# Interface mutations in a nanobody against a *Leptospira* protein

The starting design is a 115-residue nanobody modeled against helices and strands of its target, ABC-three component system middle component 6 from *Leptospira meyeri*. All structures and binding outcomes here are computed predictions, not measurements.

Target sequence: MIMPSKVIKPKDSLVNIGHSIIQILITESRSIDELLEILQNGSLSIDLEKLYLTLNFLFQIDLIEIEDETQKIILKQPQI

Starting design: QVQLVESGGALVQPGGSLRLSCAASGFTSSILYVRWYRQAPGKEREWVAGMNLVRDRTSYEDSVKGRFTISRDDARNTVYLQMNSLKPEDTAVYYCNVFPYGHYWGQGTQVTVSS

Here is the predicted structure of the unmutated complex.
Amino acid sequence: MIMPSKVIKPKDSLVNIGHSIIQILITESRSIDELLEILQNGSLSIDLEKLYLTLNFLFQIDLIEIEDETQKIILKQPQI
Amino acid sequence: QVQLVESGGALVQPGGSLRLSCAASGFTSSILYVRWYRQAPGKEREWVAGMNLVRDRTSYEDSVKGRFTISRDDARNTVYLQMNSLKPEDTAVYYCNVFPYGHYWGQGTQVTVSS
Repeated sequence: MIMPSKVIKPKDSLVNIGHSIIQILITESRSIDELLEILQNGSLSIDLEKLYLTLNFLFQIDLIEIEDETQKIILKQPQI
Repeated sequence: QVQLVESGGALVQPGGSLRLSCAASGFTSSILYVRWYRQAPGKEREWVAGMNLVRDRTSYEDSVKGRFTISRDDARNTVYLQMNSLKPEDTAVYYCNVFPYGHYWGQGTQVTVSS
């Protein structure tokens, strides 16, 4: 018997949320509250925990940064 | 529940030193970026320093650069702000804040620089 695969798609919903966050940030930097509101209005099933996990992921891979004075989240652009 | 506890504030003479601590608990995800803010009486809260814990990069507001240093102790889940060459204009309540939990603020710790 093959052991049951625990293929937890560990970031599938977070990847979709991450893609949506990137699309939002392309146009303008946003606070966490603004992101949550926009994502929830866009029919995503998201709470603060999922948002925090997704933001942590995007931060770890260096796609976002935080503006110090406002705490708004900014999309980093690759240097060309 | 998310808790942030700042400590180490005191009354010191100009030119003195203090080390502030930020103890963080109750988080359900990793803390990747820590910032220090301060608020003087009658002023808005202002950013002082930050540390990107993923990249080990620090940044400082111009007026504290070279005098203040952020460090961390991962084993204690604690971040420090070493403040040297203190000036009267550094007098404020100091707060830490952690990404992505930007809504959460502690009580702060009072730093007073006066002769």

Numbering is sequential along each chain, not by an antibody scheme. The binder's Leu32 and Tyr33 (CDR1), Asn52 and Val54 (CDR2) and Phe99 (CDR3) gather around target Phe59. In CDR3, Pro100 and Tyr101 rest on target Tyr52, and His103 hydrogen-bonds to target Asp33. Binder Arg35 forms a salt bridge with target Asp68.

## 1. L32F

When L32F is modeled in CDR1, the complex is destabilized relative to the starting design. Binder Leu32 lies against target Asn56, Phe59 and Gln60, whereas the variant cannot be placed reliably. The larger ring may be hard to accommodate among its present neighbors. The starting design remains the working design.

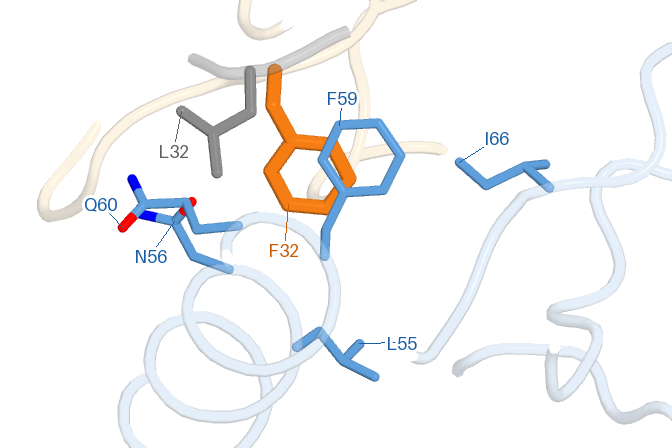
L32F near target Asn56, Phe59 and Gln60, with the old side chain in gray, the new one in orange and target residues in blue. Here and below, any dashes link polar atoms that lie close in one sampled model; the discussion ignores those that don't recur across predictions.

## 2. F99M

Predicted binding after F99M, in CDR3, is worse than that of the working design. Binder Phe99 covers a hydrophobic patch formed by target Leu55, Phe59, Ile66 and Ile73. With methionine, no dependable binding mode emerges, suggesting that this design relies on the ring to hold the patch. The mutation is dropped.

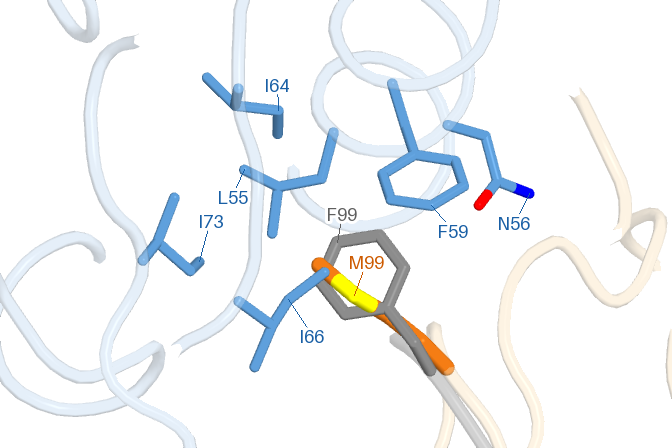
The F99M variant laid onto the earlier design's pose, beside target Leu55, Phe59, Ile66 and Ile73.

## 3. R55T and Y104I

With R55T in CDR2 and Y104I in CDR3, modeled binding stays about where it was. Binder Arg55 hydrogen-bonds to the target's Gln60 backbone and touches its Asp62, while binder Tyr104 only grazes target Tyr52. Neither replacement makes a lasting contact, so these interactions appear dispensable. The pair is not adopted.

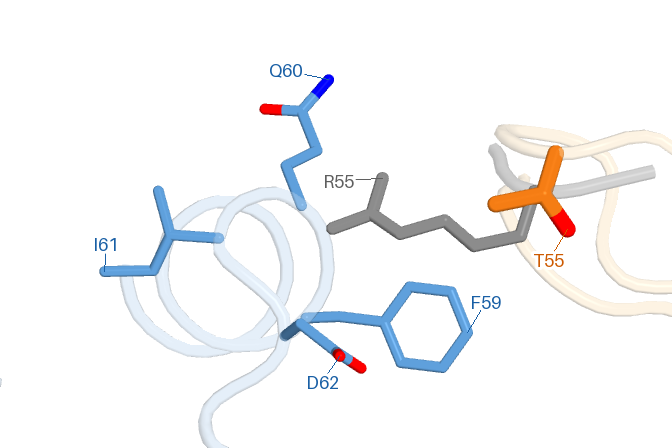
R55T beside target Gln60 and Asp62.

## 4. S29V and G102S

The variant carrying S29V in CDR1 and G102S in CDR3 is predicted to bind better than the working design. Binder Val29 settles against target Tyr52 and Leu53, nonpolar surface that serine only brushed. Binder Ser102 gains a hydrogen bond to target Gln71, which glycine scarcely reached. Either change could explain the gain, and both enter the working design.

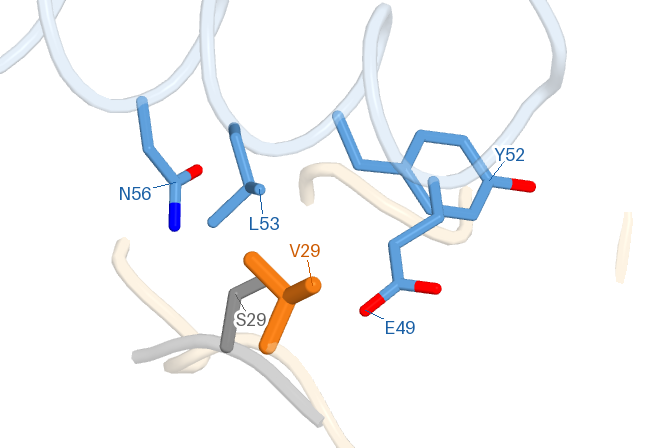
S29V near target Tyr52, Leu53 and Asn56.

## 5. P100E and S102D

Computed affinity following P100E and S102D, both in CDR3, turns out far lower. Binder Glu100 loses most of proline's packing against target Tyr52 and Asn56, and binder Asp102 trades the bond to target Gln71 for contact with Tyr52.

Elsewhere, binder Arg35 loses its salt bridge and Phe99 leaves target Phe59, although new contacts include a salt bridge from binder Arg57 to target Glu65. Lost proline rigidity or added negative charge may unsettle the loop. Neither mutation is kept.

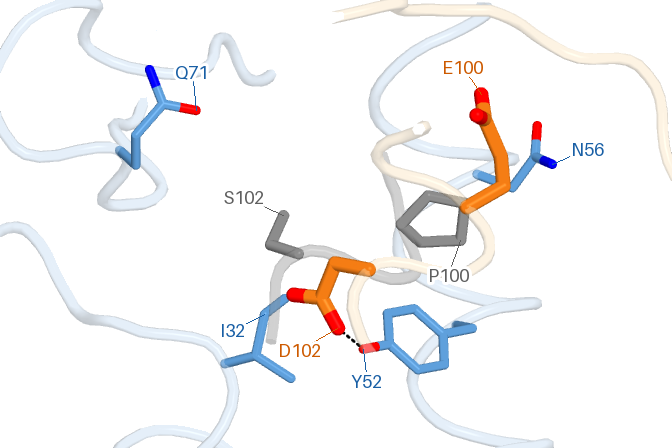
P100E and S102D with target Ile32, Tyr52, Asn56 and Gln71.

## 6. Y101D

The Y101D mutation in CDR3 severely compromises predicted affinity. Binder Asp101 still meets target Tyr52, but a small, charged carboxylate is probably a poor substitute for an aromatic partner. Binder Pro100 also loses contact with target Asn56, and binder Arg35 its salt bridge to target Asp68. The working design retains Tyr101.

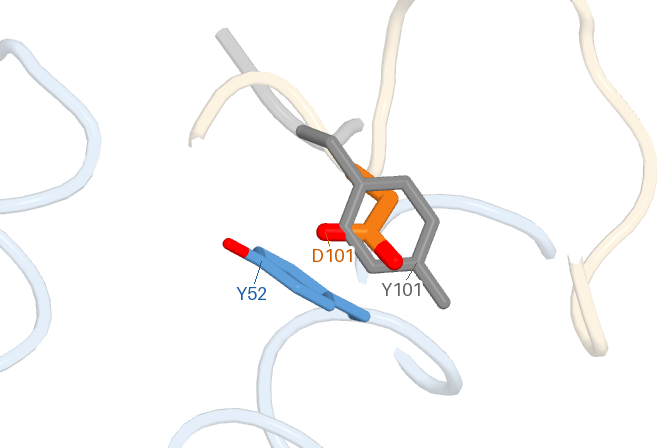
Y101D beside target Tyr52.

## 7. L32F

When L32F is modeled in the design carrying Val29 and Ser102, the complex is stabilized. Binder Phe32 keeps target Asn56 and Phe59 and exchanges Gln60 for the hydrophobic Leu55, while binder Phe99 leaves target Phe59. The binder's Tyr33 and Arg35 give up their bonds to target Asp68, gaining target Ile66 and the Gln71 backbone respectively. Binder Trp47 also reaches target Gln71.

The same mutation was unfavorable in variant 1, so the intervening mutations apparently permit this rearrangement. Phe32 joins the working design.

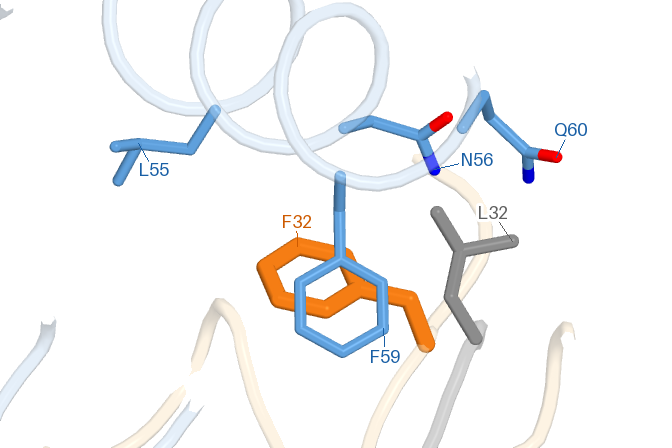
L32F with target Leu55, Asn56, Phe59 and Gln60.

## 8. F99M

Predicted binding after F99M is better than that of the working design. Binder Met99 contacts the same target residues as the ring it replaces, Ile32, Ile66 and Ile73, although binder Arg35 loses packing and a backbone hydrogen bond at target Gln71.

Unlike in variant 2, binder Phe32 now covers target Leu55 and Phe59. A flexible side chain may fit the remaining isoleucine patch better than a rigid ring. Met99 is carried forward.

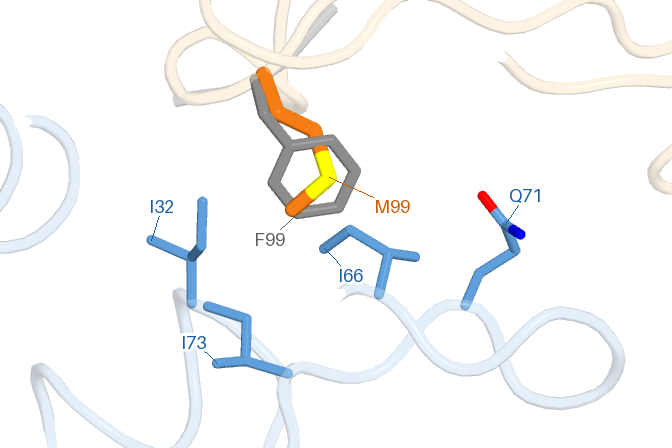
F99M among target Ile32, Ile66, Gln71 and Ile73.

## 9. S102G

With the CDR3 reversion S102G, modeled binding gets much worse. By this stage binder Ser102 only skims target Ile32, and glycine makes no persistent contact, so direct interactions explain little. However, neighboring His103 loses its hydrogen bond and packing with target Asp33. Glycine's flexibility may loosen the loop that positions this histidine. Ser102 stays.

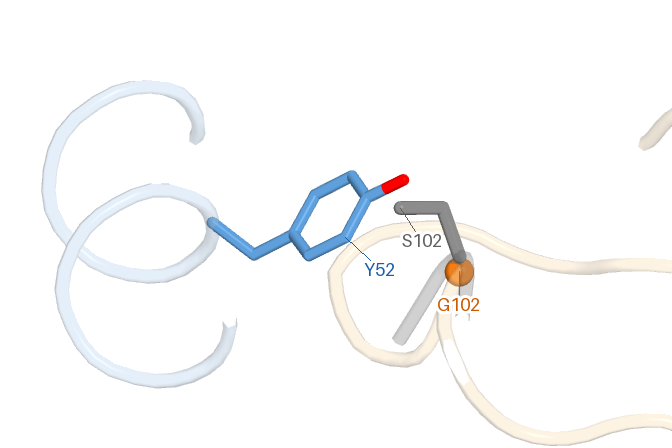
S102G near target Tyr52, with the old binder laid onto the new pose.

## 10. R35Q

The R35Q variant, altered in CDR1, is expected to bind less well than the working design. Binder Arg35 now hydrogen-bonds to target Gln71, which the shorter glutamine hardly reaches. Binder Tyr33 also loses its bond to that residue, and binder Met99 parts from target Ile73. Arginine's length seems to support this cluster, and it is retained.

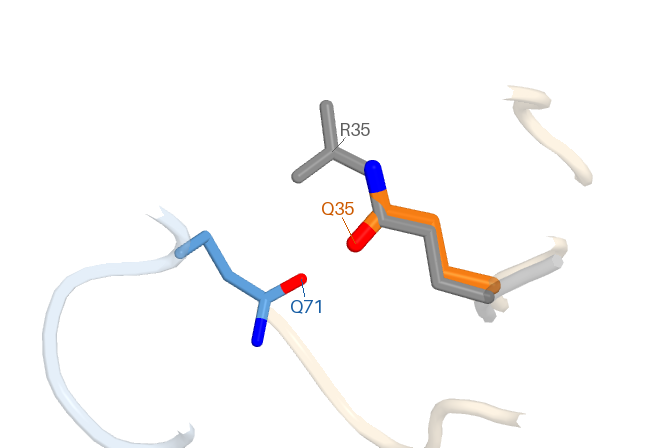
R35Q beside target Gln71.

## 11. V29S

Computed affinity following the CDR1 reversion V29S turns out essentially unchanged. Serine gives up most of valine's packing against target Tyr52 and Leu53, and binder Arg55 loses its bond to the target Gln60 backbone. Taken with variant 9, this suggests that Ser102 matters more than Val29, at least in the present binder. The working design keeps Val29.

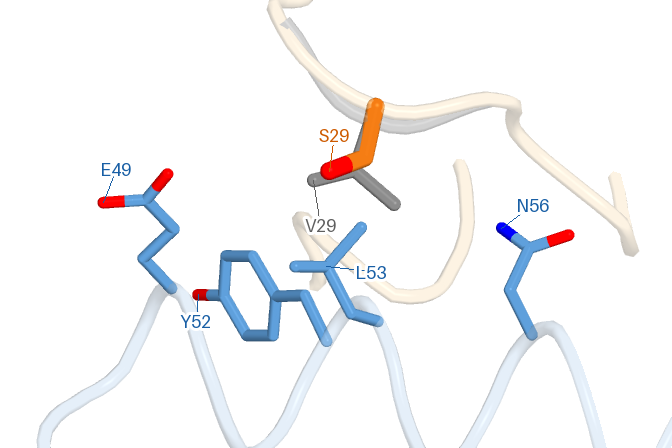
V29S near target Tyr52 and Leu53.

## 12. R55I

The R55I mutation in CDR2 leaves predicted affinity about the same. Binder Arg55 bonds to the target's Gln60 backbone and forms a salt bridge with its Asp62, whereas isoleucine only brushes target Asp62, Glu65 and Lys76. Binder Tyr33 also loses its bond to target Gln71. As in variant 3, arginine's contacts seem to add little, perhaps because water competes for them. The mutation is not adopted.

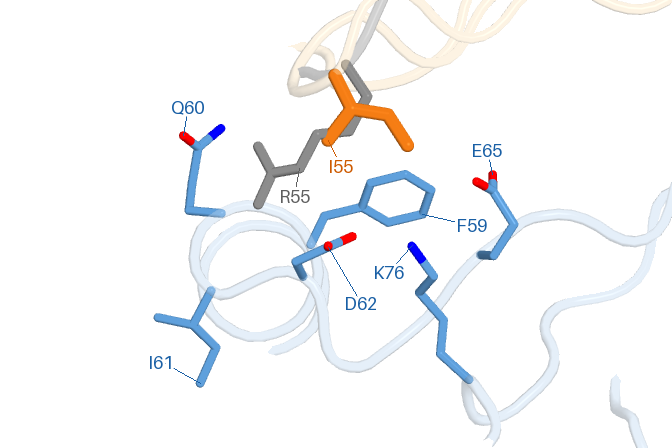
R55I with target Gln60, Asp62, Glu65 and Lys76.

## 13. F32Y

When F32Y is modeled in CDR1, the complex is destabilized. Both rings lie against target Leu55, Asn56 and Phe59. Binder Arg55 loses its bond to the target Gln60 backbone, but that loss was tolerated earlier, so the contacts do not explain the result. The added hydroxyl may be costly to bury. Binder Phe32 is kept.

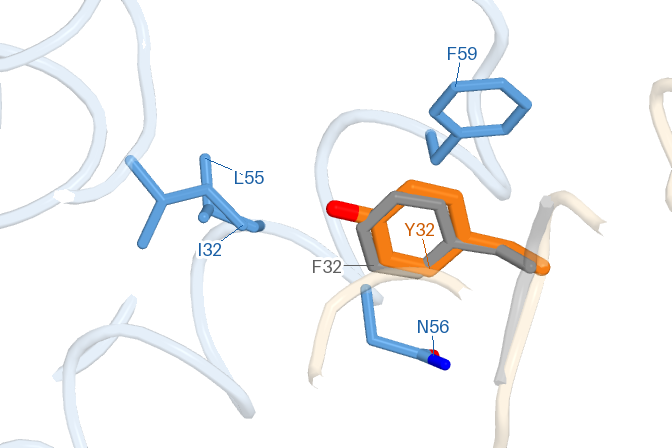
F32Y beside target Leu55, Asn56 and Phe59.

## 14. R35G

Predicted binding after R35G, in CDR1, is worse than that of the working design. Removing the side chain ends its hydrogen bond to target Gln71, and the binder's Tyr33 and Trp47 lose that residue too. Binder Tyr33 turns to target Asp68 and binder Phe32 gains target Ile66, apparently without compensating. As in variant 10, Arg35 seems to organize this region, and it stays.

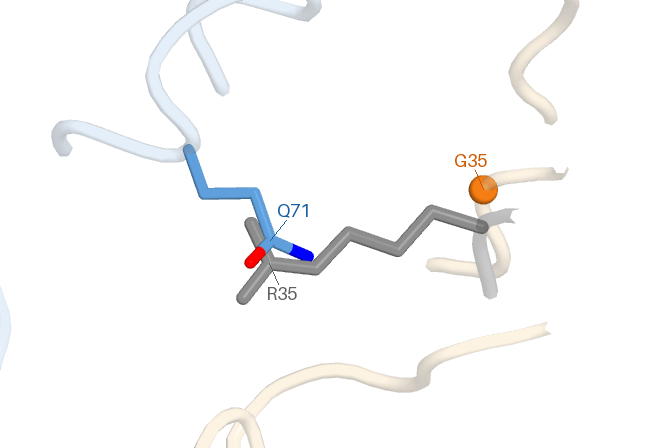
R35G near target Gln71.

## 15. V29L and Y33V

With V29L and Y33V together in CDR1, modeled binding gets much worse. In the working design, Val29 rests on target Tyr52 and Leu53, while Tyr33 lies against target Ile66 and hydrogen-bonds to Gln71. The variant has no reliable placement. Valine lacks tyrosine's reach and hydroxyl, but leucine could also crowd position 29, and the effects cannot be separated. Both mutations are dropped.

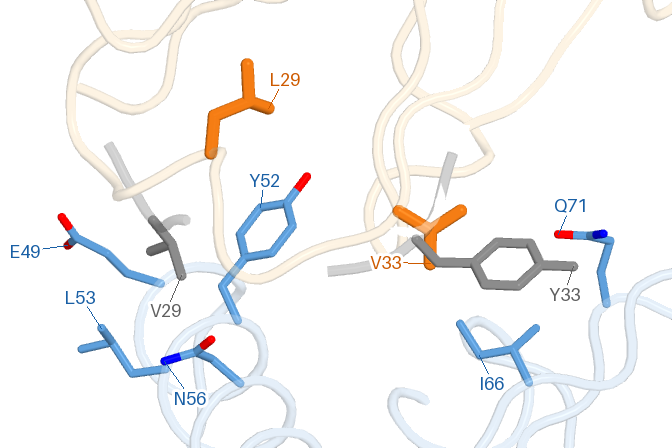
V29L and Y33V with target Tyr52, Leu53, Ile66 and Gln71.

## 16. Y33D and N52T

The variant carrying Y33D in CDR1 and N52T in CDR2 is predicted to bind far less well than the working design. Binder Tyr33 engages target Ile66 and Gln71, and binder Asn52 hydrogen-bonds to target Glu65. The variant's position is too uncertain to assign new contacts. Aspartate may be repelled by nearby acidic target residues, or threonine may miss asparagine's bond. Neither is kept.

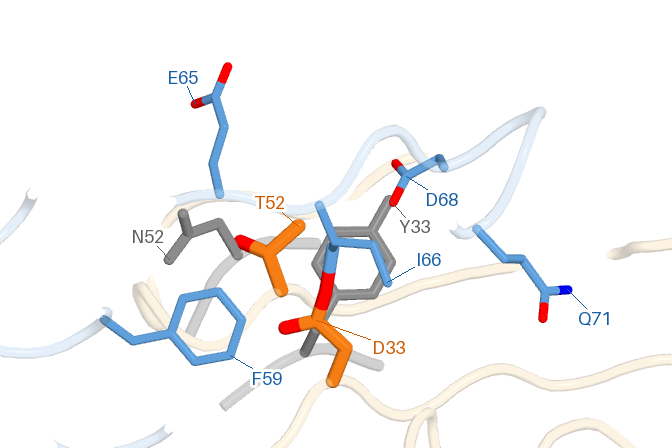
Y33D and N52T with target Glu65, Ile66, Asp68 and Gln71.

## The resulting design and what the target favors

The best design is variant 8, which carries S29V, L32F, F99M and G102S. It is predicted to bind far better than the starting design, and its interface is modeled with confidence.

Final design: QVQLVESGGALVQPGGSLRLSCAASGFTVSIFYVRWYRQAPGKEREWVAGMNLVRDRTSYEDSVKGRFTISRDDARNTVYLQMNSLKPEDTAVYYCNVMPYSHYWGQGTQVTVSS

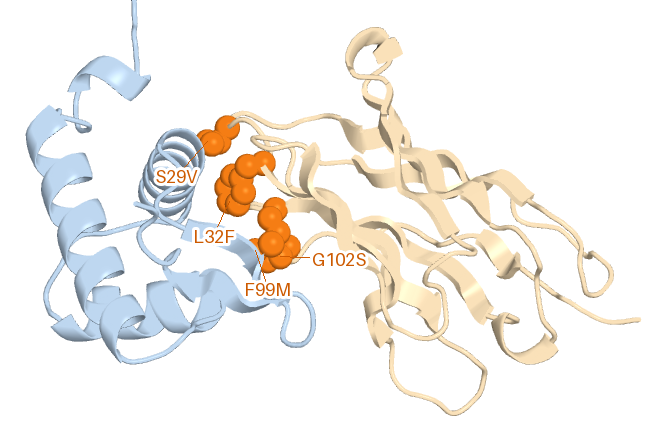
The final complex, with the target in pale blue, the binder in pale orange and side chains that differ from the start as orange spheres.

The predictions favor a hydrophobic center, with binder Phe32 on target Leu55 and Phe59, and binder Met99 on target Ile32, Ile66 and Ile73. Both depend on context, since each is unfavorable alone in the starting design. In CDR3, they favor Pro100 and an aromatic Tyr101 against target Tyr52, along with Ser102, which may hold binder His103 against target Asp33.

At the polar edge, the favored binder directs a long Arg35 and Tyr33 toward target Gln71, and Asn52 toward target Glu65. The evidence for the binder's Tyr33, Asn52 and Pro100 comes only from paired mutations. Binder position 55 tolerates threonine or isoleucine, and position 29 tolerates serine.

The predictions disfavor acidic residues across binder positions 100 to 102, glycine at 102, a ring hydroxyl at 32, a shorter side chain at 35 and, less certainly, a small residue at 33.